# Antibody Fv variants against a Bacteroidales DUF3037 domain-containing protein

Target, a DUF3037 domain-containing protein from Bacteroidales: MQGKHLYEYAVIRLVPKVEREEFFNVGVILFSKKANFIKSVCLVNEEKLKLYVSEVDRELVFAHLDVFNKICSGSKDGGPIAQLDVPERFRWLTAVRSSCIQTSRPHAGFSDDLDRTLERLFKELVL

Starting Fv, numbered sequentially along each chain: VH: QITLKESGPTLVKPTQTLTLTCTFSGFDLFLINERVSWIRQPPGKALEWLASINSRDKKYYNPSLKSRLTVTKDTSKNQVVLTMTNMDPVDTATYYCARLLNNALDYWGQGTLVTVSS VL: DIQMTQSPSSLSTSVGDRVTITCRASQDIRYFLAWYQQKPGKAPKLLIYDATHLYSGVASRFSGSGSGTDFTFTISSLQPEDVATYFCQQSYSNPLTFGQGTKLEIK

This is the structural model for those sequences.
Amino acid sequence: MQGKHLYEYAVIRLVPKVEREEFFNVGVILFSKKANFIKSVCLVNEEKLKLYVSEVDRELVFAHLDVFNKICSGSKDGGPIAQLDVPERFRWLTAVRSSCIQTSRPHAGFSDDLDRTLERLFKELVL
Amino acid sequence: QITLKESGPTLVKPTQTLTLTCTFSGFDLFLINERVSWIRQPPGKALEWLASINSRDKKYYNPSLKSRLTVTKDTSKNQVVLTMTNMDPVDTATYYCARLLNNALDYWGQGTLVTVSS
Amino acid sequence: DIQMTQSPSSLSTSVGDRVTITCRASQDIRYFLAWYQQKPGKAPKLLIYDATHLYSGVASRFSGSGSGTDFTFTISSLQPEDVATYFCQQSYSNPLTFGQGTKLEIK
């Protein structure tokens, strides 16, 4: 177990209409407190998005994902939440909310290469 | 297996327009937080970021050079193109394209030396 | 623009020695700093991102520390293949800016 990092990940979900409780996966966010690591990878499947255009605005979806990624990366133009420390940003990004971009609950794991783990989870859960 | 490669002229006369093409493989520039960036390095000097373009055609320019720069992409060819107008001998540099993902330039092309002289 | 100042500009040490290079930002950049290695005639190679995170596939003798304005890059035991120029880069604010580099040589 030495050299391994405890991490948490969550799946990033597009929720076209909250009341329907339908969603599809559009990304993964991965966090490790001890490694001070937070990173996301996102892709929207346009064919799936087409099925919901009557329920959600495409521009709104990408605007929310842009904000999500700015907060995740801590971008200067991501607003006040993006200026918080890594654990607080992860907690905010994975909190329950009524928005077209949500996450799963966090899931824990161990990794000796957090970047590789993020890539694997993205391929398995989003692609 | 991600690769990027710069192509274009190696000699340009002052006042001419430089056009460089970055051809990449192993990624398709469709991730939301992915950019292709242009960076240059004059001989013996520091690296200077020029421009970036993301998967949704948003363009980012170094403010000091913005009036001379245009970046575009052709995703069907996995290409990003940089145009720089009114070249001057001080613009002599090695020009790189690189992938920016989550605040890091994780893959770089080999670079191409562009000499500006009459 | 955020200026990045590296020191020293060059460094000559022996194989097995600990190497320390510093990078100072002209304003607070939190932890948004990367370190690159560039060998003569070659493209830069990412070593460390977000100040402390070792990039995948990079040798564990490389490390980074610091936050805010003062950052340190360390090679714990210099190897012959580590002869290169090293530079830092901030990603906190556009334009992205780089340090001018530290040339590392053996002896």

All structures and binding outcomes here were computed predictions, and none was measured.

## Variant 1: heavy Arg56→Asn, light Tyr49→Phe

With the starting Fv as the baseline, heavy Arg56 in CDR-H2 became Asn and light Tyr49 in the framework became Phe. The arginine had rested against target Phe62 and formed a salt bridge with target Asp66. The tyrosine had both contacted and hydrogen-bonded to target Asp115.

The variant scored far below the baseline and was dropped. It could not be placed reliably on the target. Each replacement removed a partner for an aspartate, so either could have been responsible.

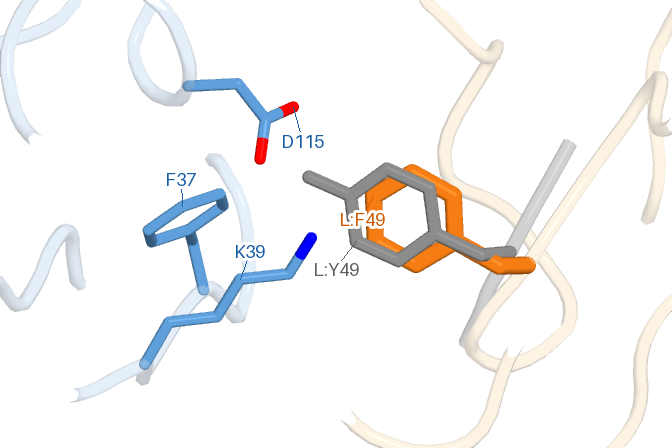
Light Tyr49→Phe, with the old side chain in gray, the new one in orange, and target Phe37, Lys39 and Asp115 in blue. Here and below, any dashes link polar atoms that lie close in one sampled model; the description keeps to bonds found in a majority of the models.

## Variant 2: light Tyr31→His, Tyr55→Trp

Light Tyr31 in CDR-L1, replaced by His, had lain against target Val86 and hydrogen-bonded to target Arg89. Light Tyr55 in CDR-L2, replaced by Trp, had only grazed target Asp115.

The modelled interaction became much stronger, and this variant became the baseline. Light His31 hydrogen-bonded to the backbone of target Ser73, and light Trp55 settled against target Asp115. Elsewhere, light Ser93 gained a hydrogen bond to target Lys76, and heavy Lys58 no longer sat near the like-charged target Lys70. Light Arg30 lost its bond to the target Leu84 backbone, and light Tyr49 its packing with target Phe37. The broader indole ring and new hydrogen bonds may have outweighed those losses, but neither replacement was tested alone.

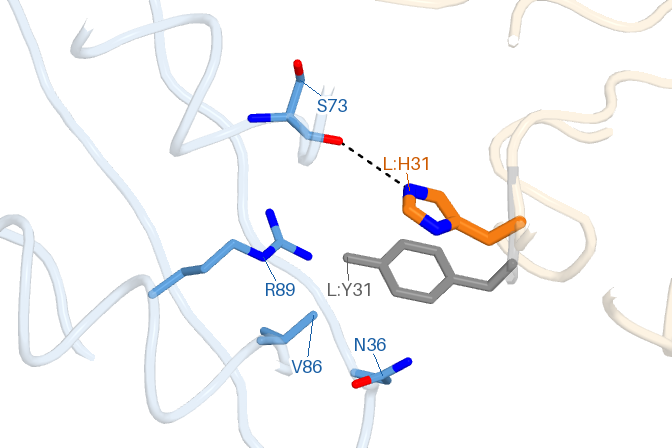
Light Tyr31→His with target Asn36, Ser73, Val86 and Arg89.

## Variant 3: heavy Arg56→Ser, light His31→Tyr

Serine replaced heavy Arg56, the partner of target Phe62 and Asp66. Light His31, which had bonded to the target Ser73 backbone, returned to Tyr.

The pair was predicted to weaken binding greatly and was not kept. No dependable structure of the complex emerged. Serine is short and uncharged, so loss of the salt bridge was a plausible cause, although the light-chain replacement may also have contributed.

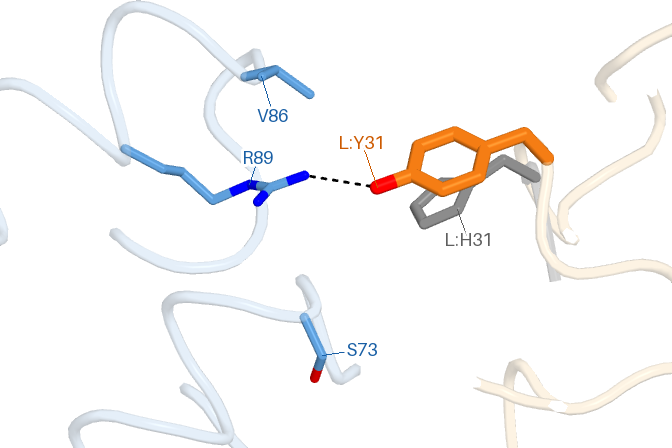
Light His31→Tyr with target Ser73, Val86 and Arg89.

## Variant 4: heavy Phe30→Ser, Ile32→Arg, Asn103→Val, light Ser93→Lys

In CDR-H1, heavy Phe30 had leaned on target Leu43, while heavy Ile32 had nestled among target Cys42, Phe62 and Leu65, sharing a backbone hydrogen bond with the cysteine. Heavy Asn103 in CDR-H3 had brushed target Ser73, and light Ser93 in CDR-L3 had hydrogen-bonded to target Lys76.

Together the replacements were predicted to be strongly deleterious, and the baseline stood. The binding geometry was too uncertain to read. A bulky charge in a hydrophobic patch, lost packing and a lysine facing another lysine were all possible causes.

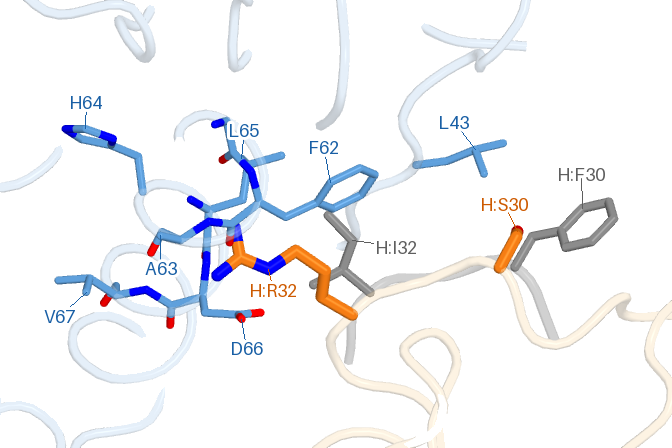
Heavy Ile32→Arg and Phe30→Ser, overlaid on the baseline pose, with target residues including Leu43, Phe62 and Leu65.

## Variant 5: light Ser93→Asn

Asparagine took the place of light Ser93, a hydrogen-bond partner of target Lys76.

This replacement was predicted to be neutral and was not carried forward. Light Asn93 bonded to the same lysine, suggesting that either small polar side chain could serve as the acceptor.

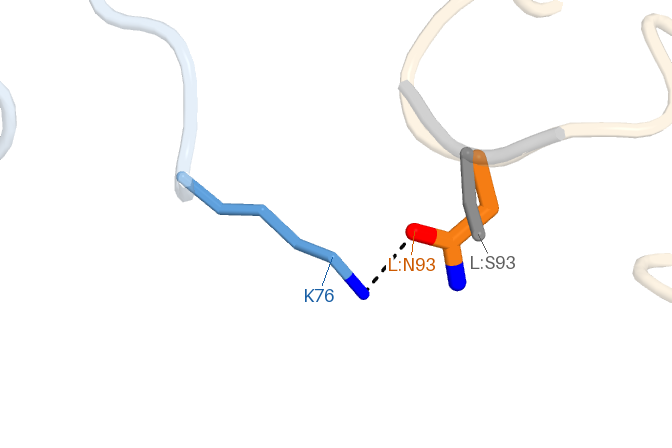
Light Ser93→Asn beside target Lys76.

## Variant 6: light Arg30→Tyr

Light Arg30 in CDR-L1 became Tyr. It had hydrogen-bonded to the target Gly74 backbone and to target Gln83, against which it also lay, while sitting near the positive charge of target Arg89.

The modelled interaction got weaker, so arginine stayed. Light Tyr30 made only marginal contact with target Gln83, although light Phe32 gained packing with target Ser75. The lost hydrogen bonds and packing apparently mattered more than relief of the charge repulsion.

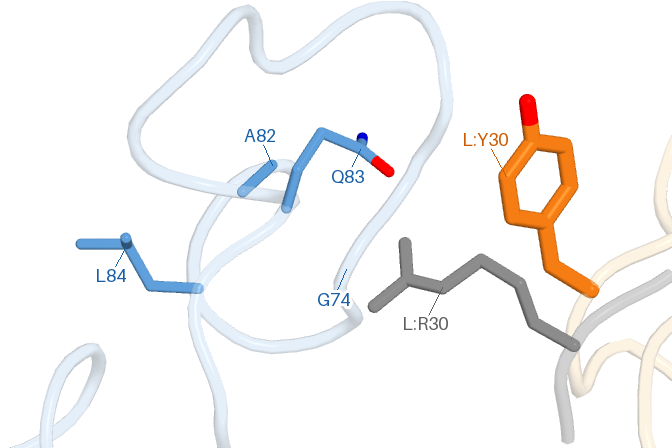
Light Arg30→Tyr with target Gly74, Ala82, Gln83 and Leu84.

## Variant 7: heavy Arg56→Glu, Asn103→Trp, light Trp55→Tyr, Ser56→Asn

Before these replacements, heavy Arg56 had engaged target Phe62 and Asp66, and heavy Asn103 had skimmed target Ser73. In CDR-L2, light Trp55 had rested on target Asp115 and light Ser56 had hydrogen-bonded to target Asp113.

The variant scored far below the baseline and was set aside. Its orientation on the target was unresolved. Glutamate would be expected to repel target Asp66, but its effect could not be separated from the others.

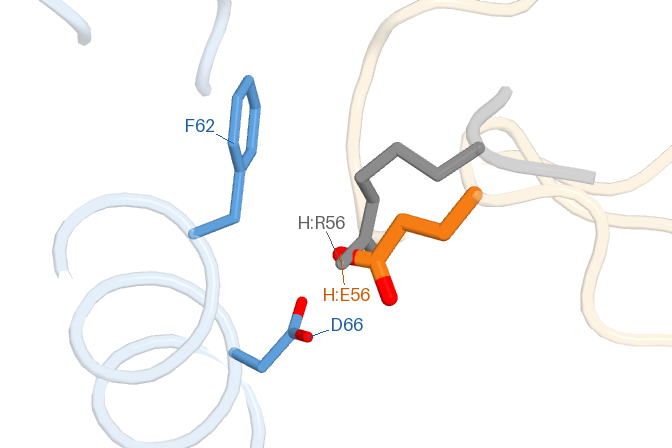
Heavy Arg56→Glu, overlaid on the baseline pose, with target Phe62 and Asp66.

## Variant 8: heavy Asn54→Asp

Heavy Asn54 in CDR-H2, which had no consistent contact with the target, became Asp.

The replacement was predicted to be harmless but brought no clear gain, leaving the baseline unchanged. Aspartate made no lasting contact either, which probably explained why the added charge mattered little.

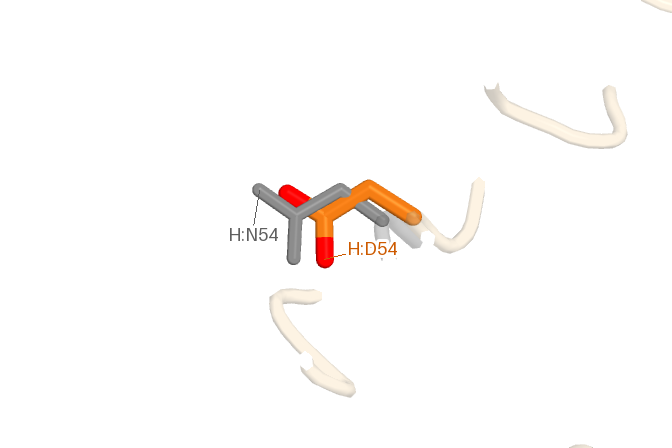
Heavy Asn54→Asp, with no target residue near enough to be drawn.

## Variant 9: heavy Arg56→Lys, light Tyr92→Arg

Lysine replaced heavy Arg56 opposite target Phe62 and Asp66. Arginine replaced light Tyr92 in CDR-L3, which had lain along target Lys76.

This combination was predicted to be very harmful and was discarded. The modelling gave no trustworthy arrangement. Lysine kept the charge but may not have matched arginine's reach and flat guanidinium group, while light Arg92 may have repelled target Lys76.

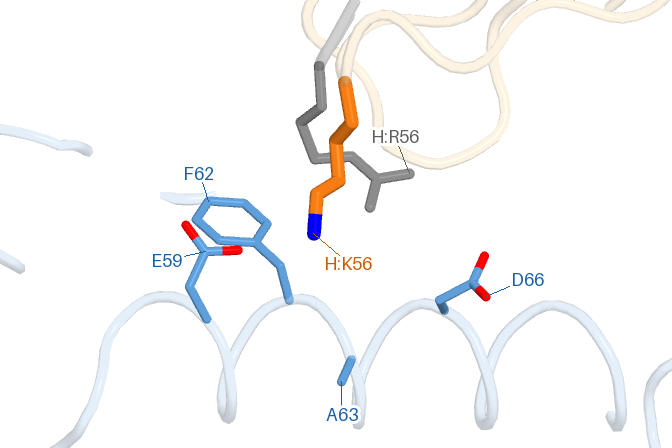
Heavy Arg56→Lys with target Glu59, Phe62, Ala63 and Asp66.

## Variant 10: heavy Arg56→Leu

Here heavy Arg56, with its packing against target Phe62 and salt bridge to target Asp66, was the only residue replaced.

Leucine was predicted to weaken binding sharply, and the baseline kept arginine. Heavy Leu56 still contacted target Phe62, but the salt bridge was gone, as was the bond from light His31 to the target Ser73 backbone. Hydrophobic packing alone therefore seemed insufficient, consistent with the earlier variants lacking this arginine.

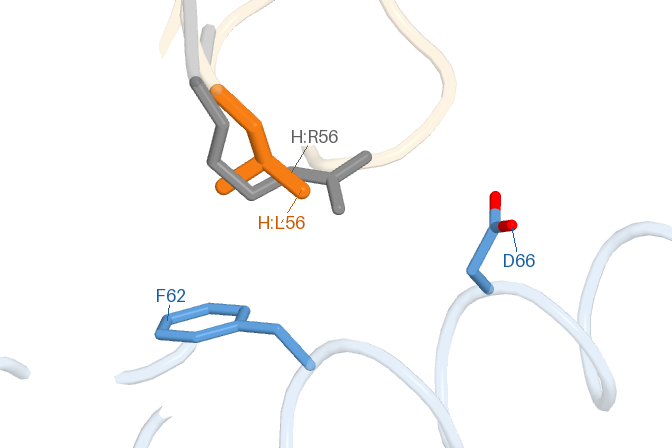
Heavy Arg56→Leu with target Phe62 and Asp66.

## Variant 11: light Ser56→Glu

Light Ser56, which had hydrogen-bonded to target Asp113, became Glu.

The variant scored below the baseline and was not retained. The hydrogen bond disappeared, and the new carboxylate lay near target Glu119. This acidic stretch of the target probably disfavored another negative charge.

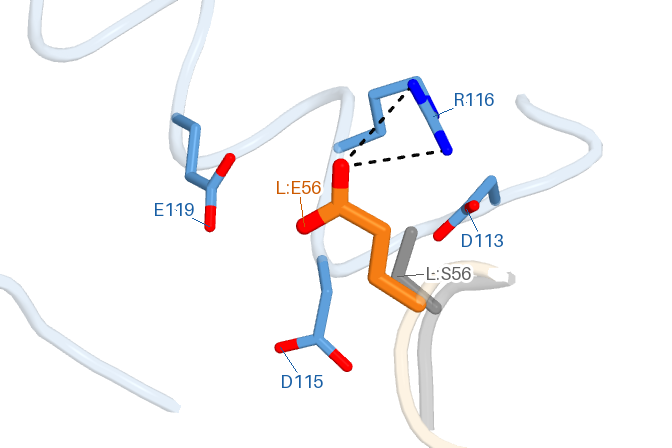
Light Ser56→Glu with target Asp113, Asp115, Arg116 and Glu119.

## Variant 12: heavy Phe30→Leu

Leucine replaced heavy Phe30, whose side chain had leaned on target Leu43.

The replacement was predicted to be beneficial and entered the baseline. Heavy Leu30 contacted the same residue, so the contacts alone did not explain the gain. The smaller aliphatic side chain may have fitted more easily.

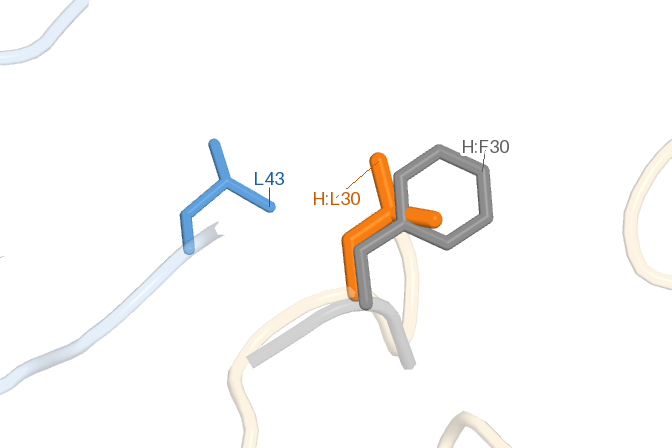
Heavy Phe30→Leu beside target Leu43.

## Variant 13: heavy Arg56→Lys, light Phe32→Pro, Tyr49→Phe, Tyr92→Phe

Heavy Arg56 had engaged target Phe62 and Asp66. Light Phe32 in CDR-L1 had covered target Gly74, light Tyr49 had contacted and hydrogen-bonded to target Asp115, and light Tyr92 had lain along target Lys76.

The modelled interaction became much weaker, and none of the replacements was kept. Heavy Lys56 still touched target Phe62 but paired with target Glu46 instead, near the like-charged target Arg58. Light Pro32 scarcely reached target Ser73 and Gly74, and light Phe49 shifted to target Lys39. Light Phe92 contacted target Ser75 and Lys76, with a backbone hydrogen bond to the latter. Other bonds to the target backbone were rearranged. Losing both aspartate interactions may have outweighed the new contacts, though no single cause was isolated.

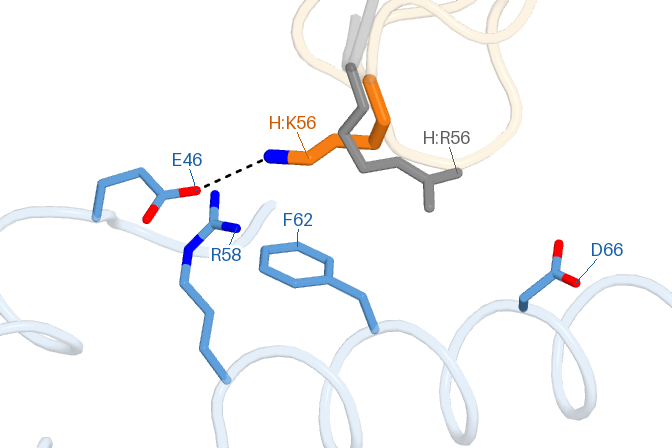
Heavy Arg56→Lys with target Glu46, Arg58, Phe62 and Asp66.

## Variant 14: heavy Asn33→Gly, Arg35→Lys, Ala104→Pro, light Phe32→His

Heavy Asn33 in CDR-H1 had grazed target Asn69, while heavy Arg35 in CDR-H1 and Ala104 in CDR-H3 had no persistent target contacts. Light Phe32 had covered target Gly74.

The set was predicted to strengthen binding and was carried forward. Light His32 kept the packing and added a hydrogen bond to the target Gly74 backbone, while the replaced heavy residues gained no contacts. Heavy Ile32 now packed against target Asn69, and heavy Asn102 hydrogen-bonded to it but left target Lys39. Light His31 and Ser93 lost their bonds to target Ser73 and Lys76, respectively. The histidine's bond or loop reshaping by glycine and proline could have helped, but their contributions were not separated.

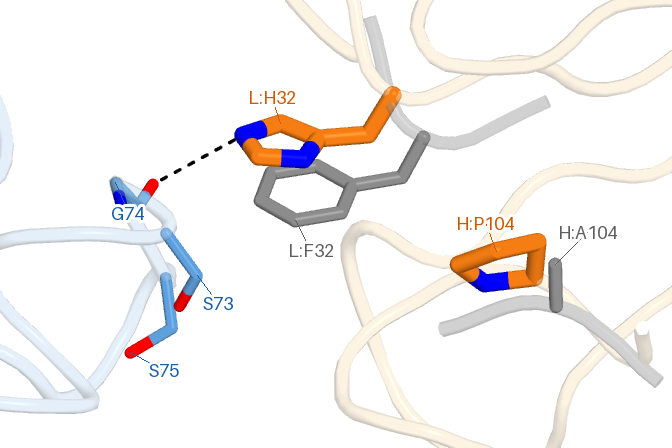
Light Phe32→His and heavy Ala104→Pro with target Ser73, Gly74 and Ser75.

## The resulting design

Variant 14 was the best overall and scored far above the starting Fv, with a confidently predicted interface. It carried heavy Phe30→Leu, Asn33→Gly, Arg35→Lys and Ala104→Pro, and light Tyr31→His, Phe32→His and Tyr55→Trp.

Final sequence: VH: QITLKESGPTLVKPTQTLTLTCTFSGFDLLLIGEKVSWIRQPPGKALEWLASINSRDKKYYNPSLKSRLTVTKDTSKNQVVLTMTNMDPVDTATYYCARLLNNPLDYWGQGTLVTVSS VL: DIQMTQSPSSLSTSVGDRVTITCRASQDIRHHLAWYQQKPGKAPKLLIYDATHLWSGVASRFSGSGSGTDFTFTISSLQPEDVATYFCQQSYSNPLTFGQGTKLEIK

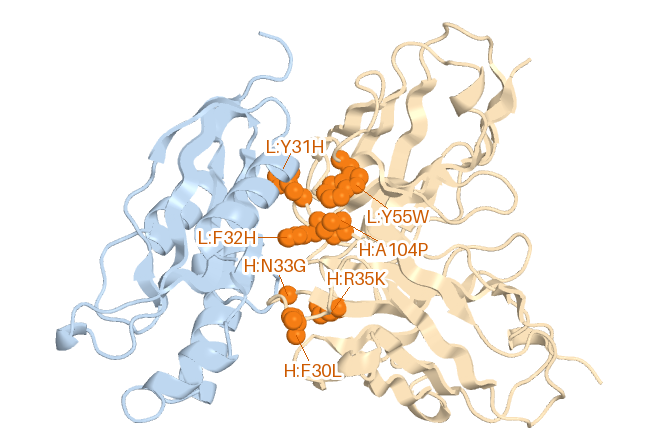
The whole final complex, with the target in pale blue, the binder in pale orange and side chains differing from the start as orange spheres.

## What the predictions favored

On the heavy chain, the clearest preference was for arginine at position 56, against target Phe62 and Asp66. Hydrophobic heavy Leu31 and Ile32 covered target Val41, Cys42, Leu43, Phe62, Leu65 and Phe122, and polar heavy Asn102 bonded to target Asn69, though none was varied alone. Leucine was favored over phenylalanine at heavy position 30.

On the light chain, the predictions favored Arg30 against target Gln83 and a small, neutral hydrogen-bond donor, Ser56, at target Asp113. Rings supplied the rest of the final light-chain interface: His32 at target Gly74, Tyr49 and Trp55 at target Asp115, His53 at target Asn36 and Phe37, and Tyr92 at target Lys76.

The predictions argued against replacing heavy Arg56, putting tyrosine at light position 30 or placing an acid at light position 56. Positive charges at heavy position 32 and light position 92 also looked risky, although that evidence came only from combined replacements.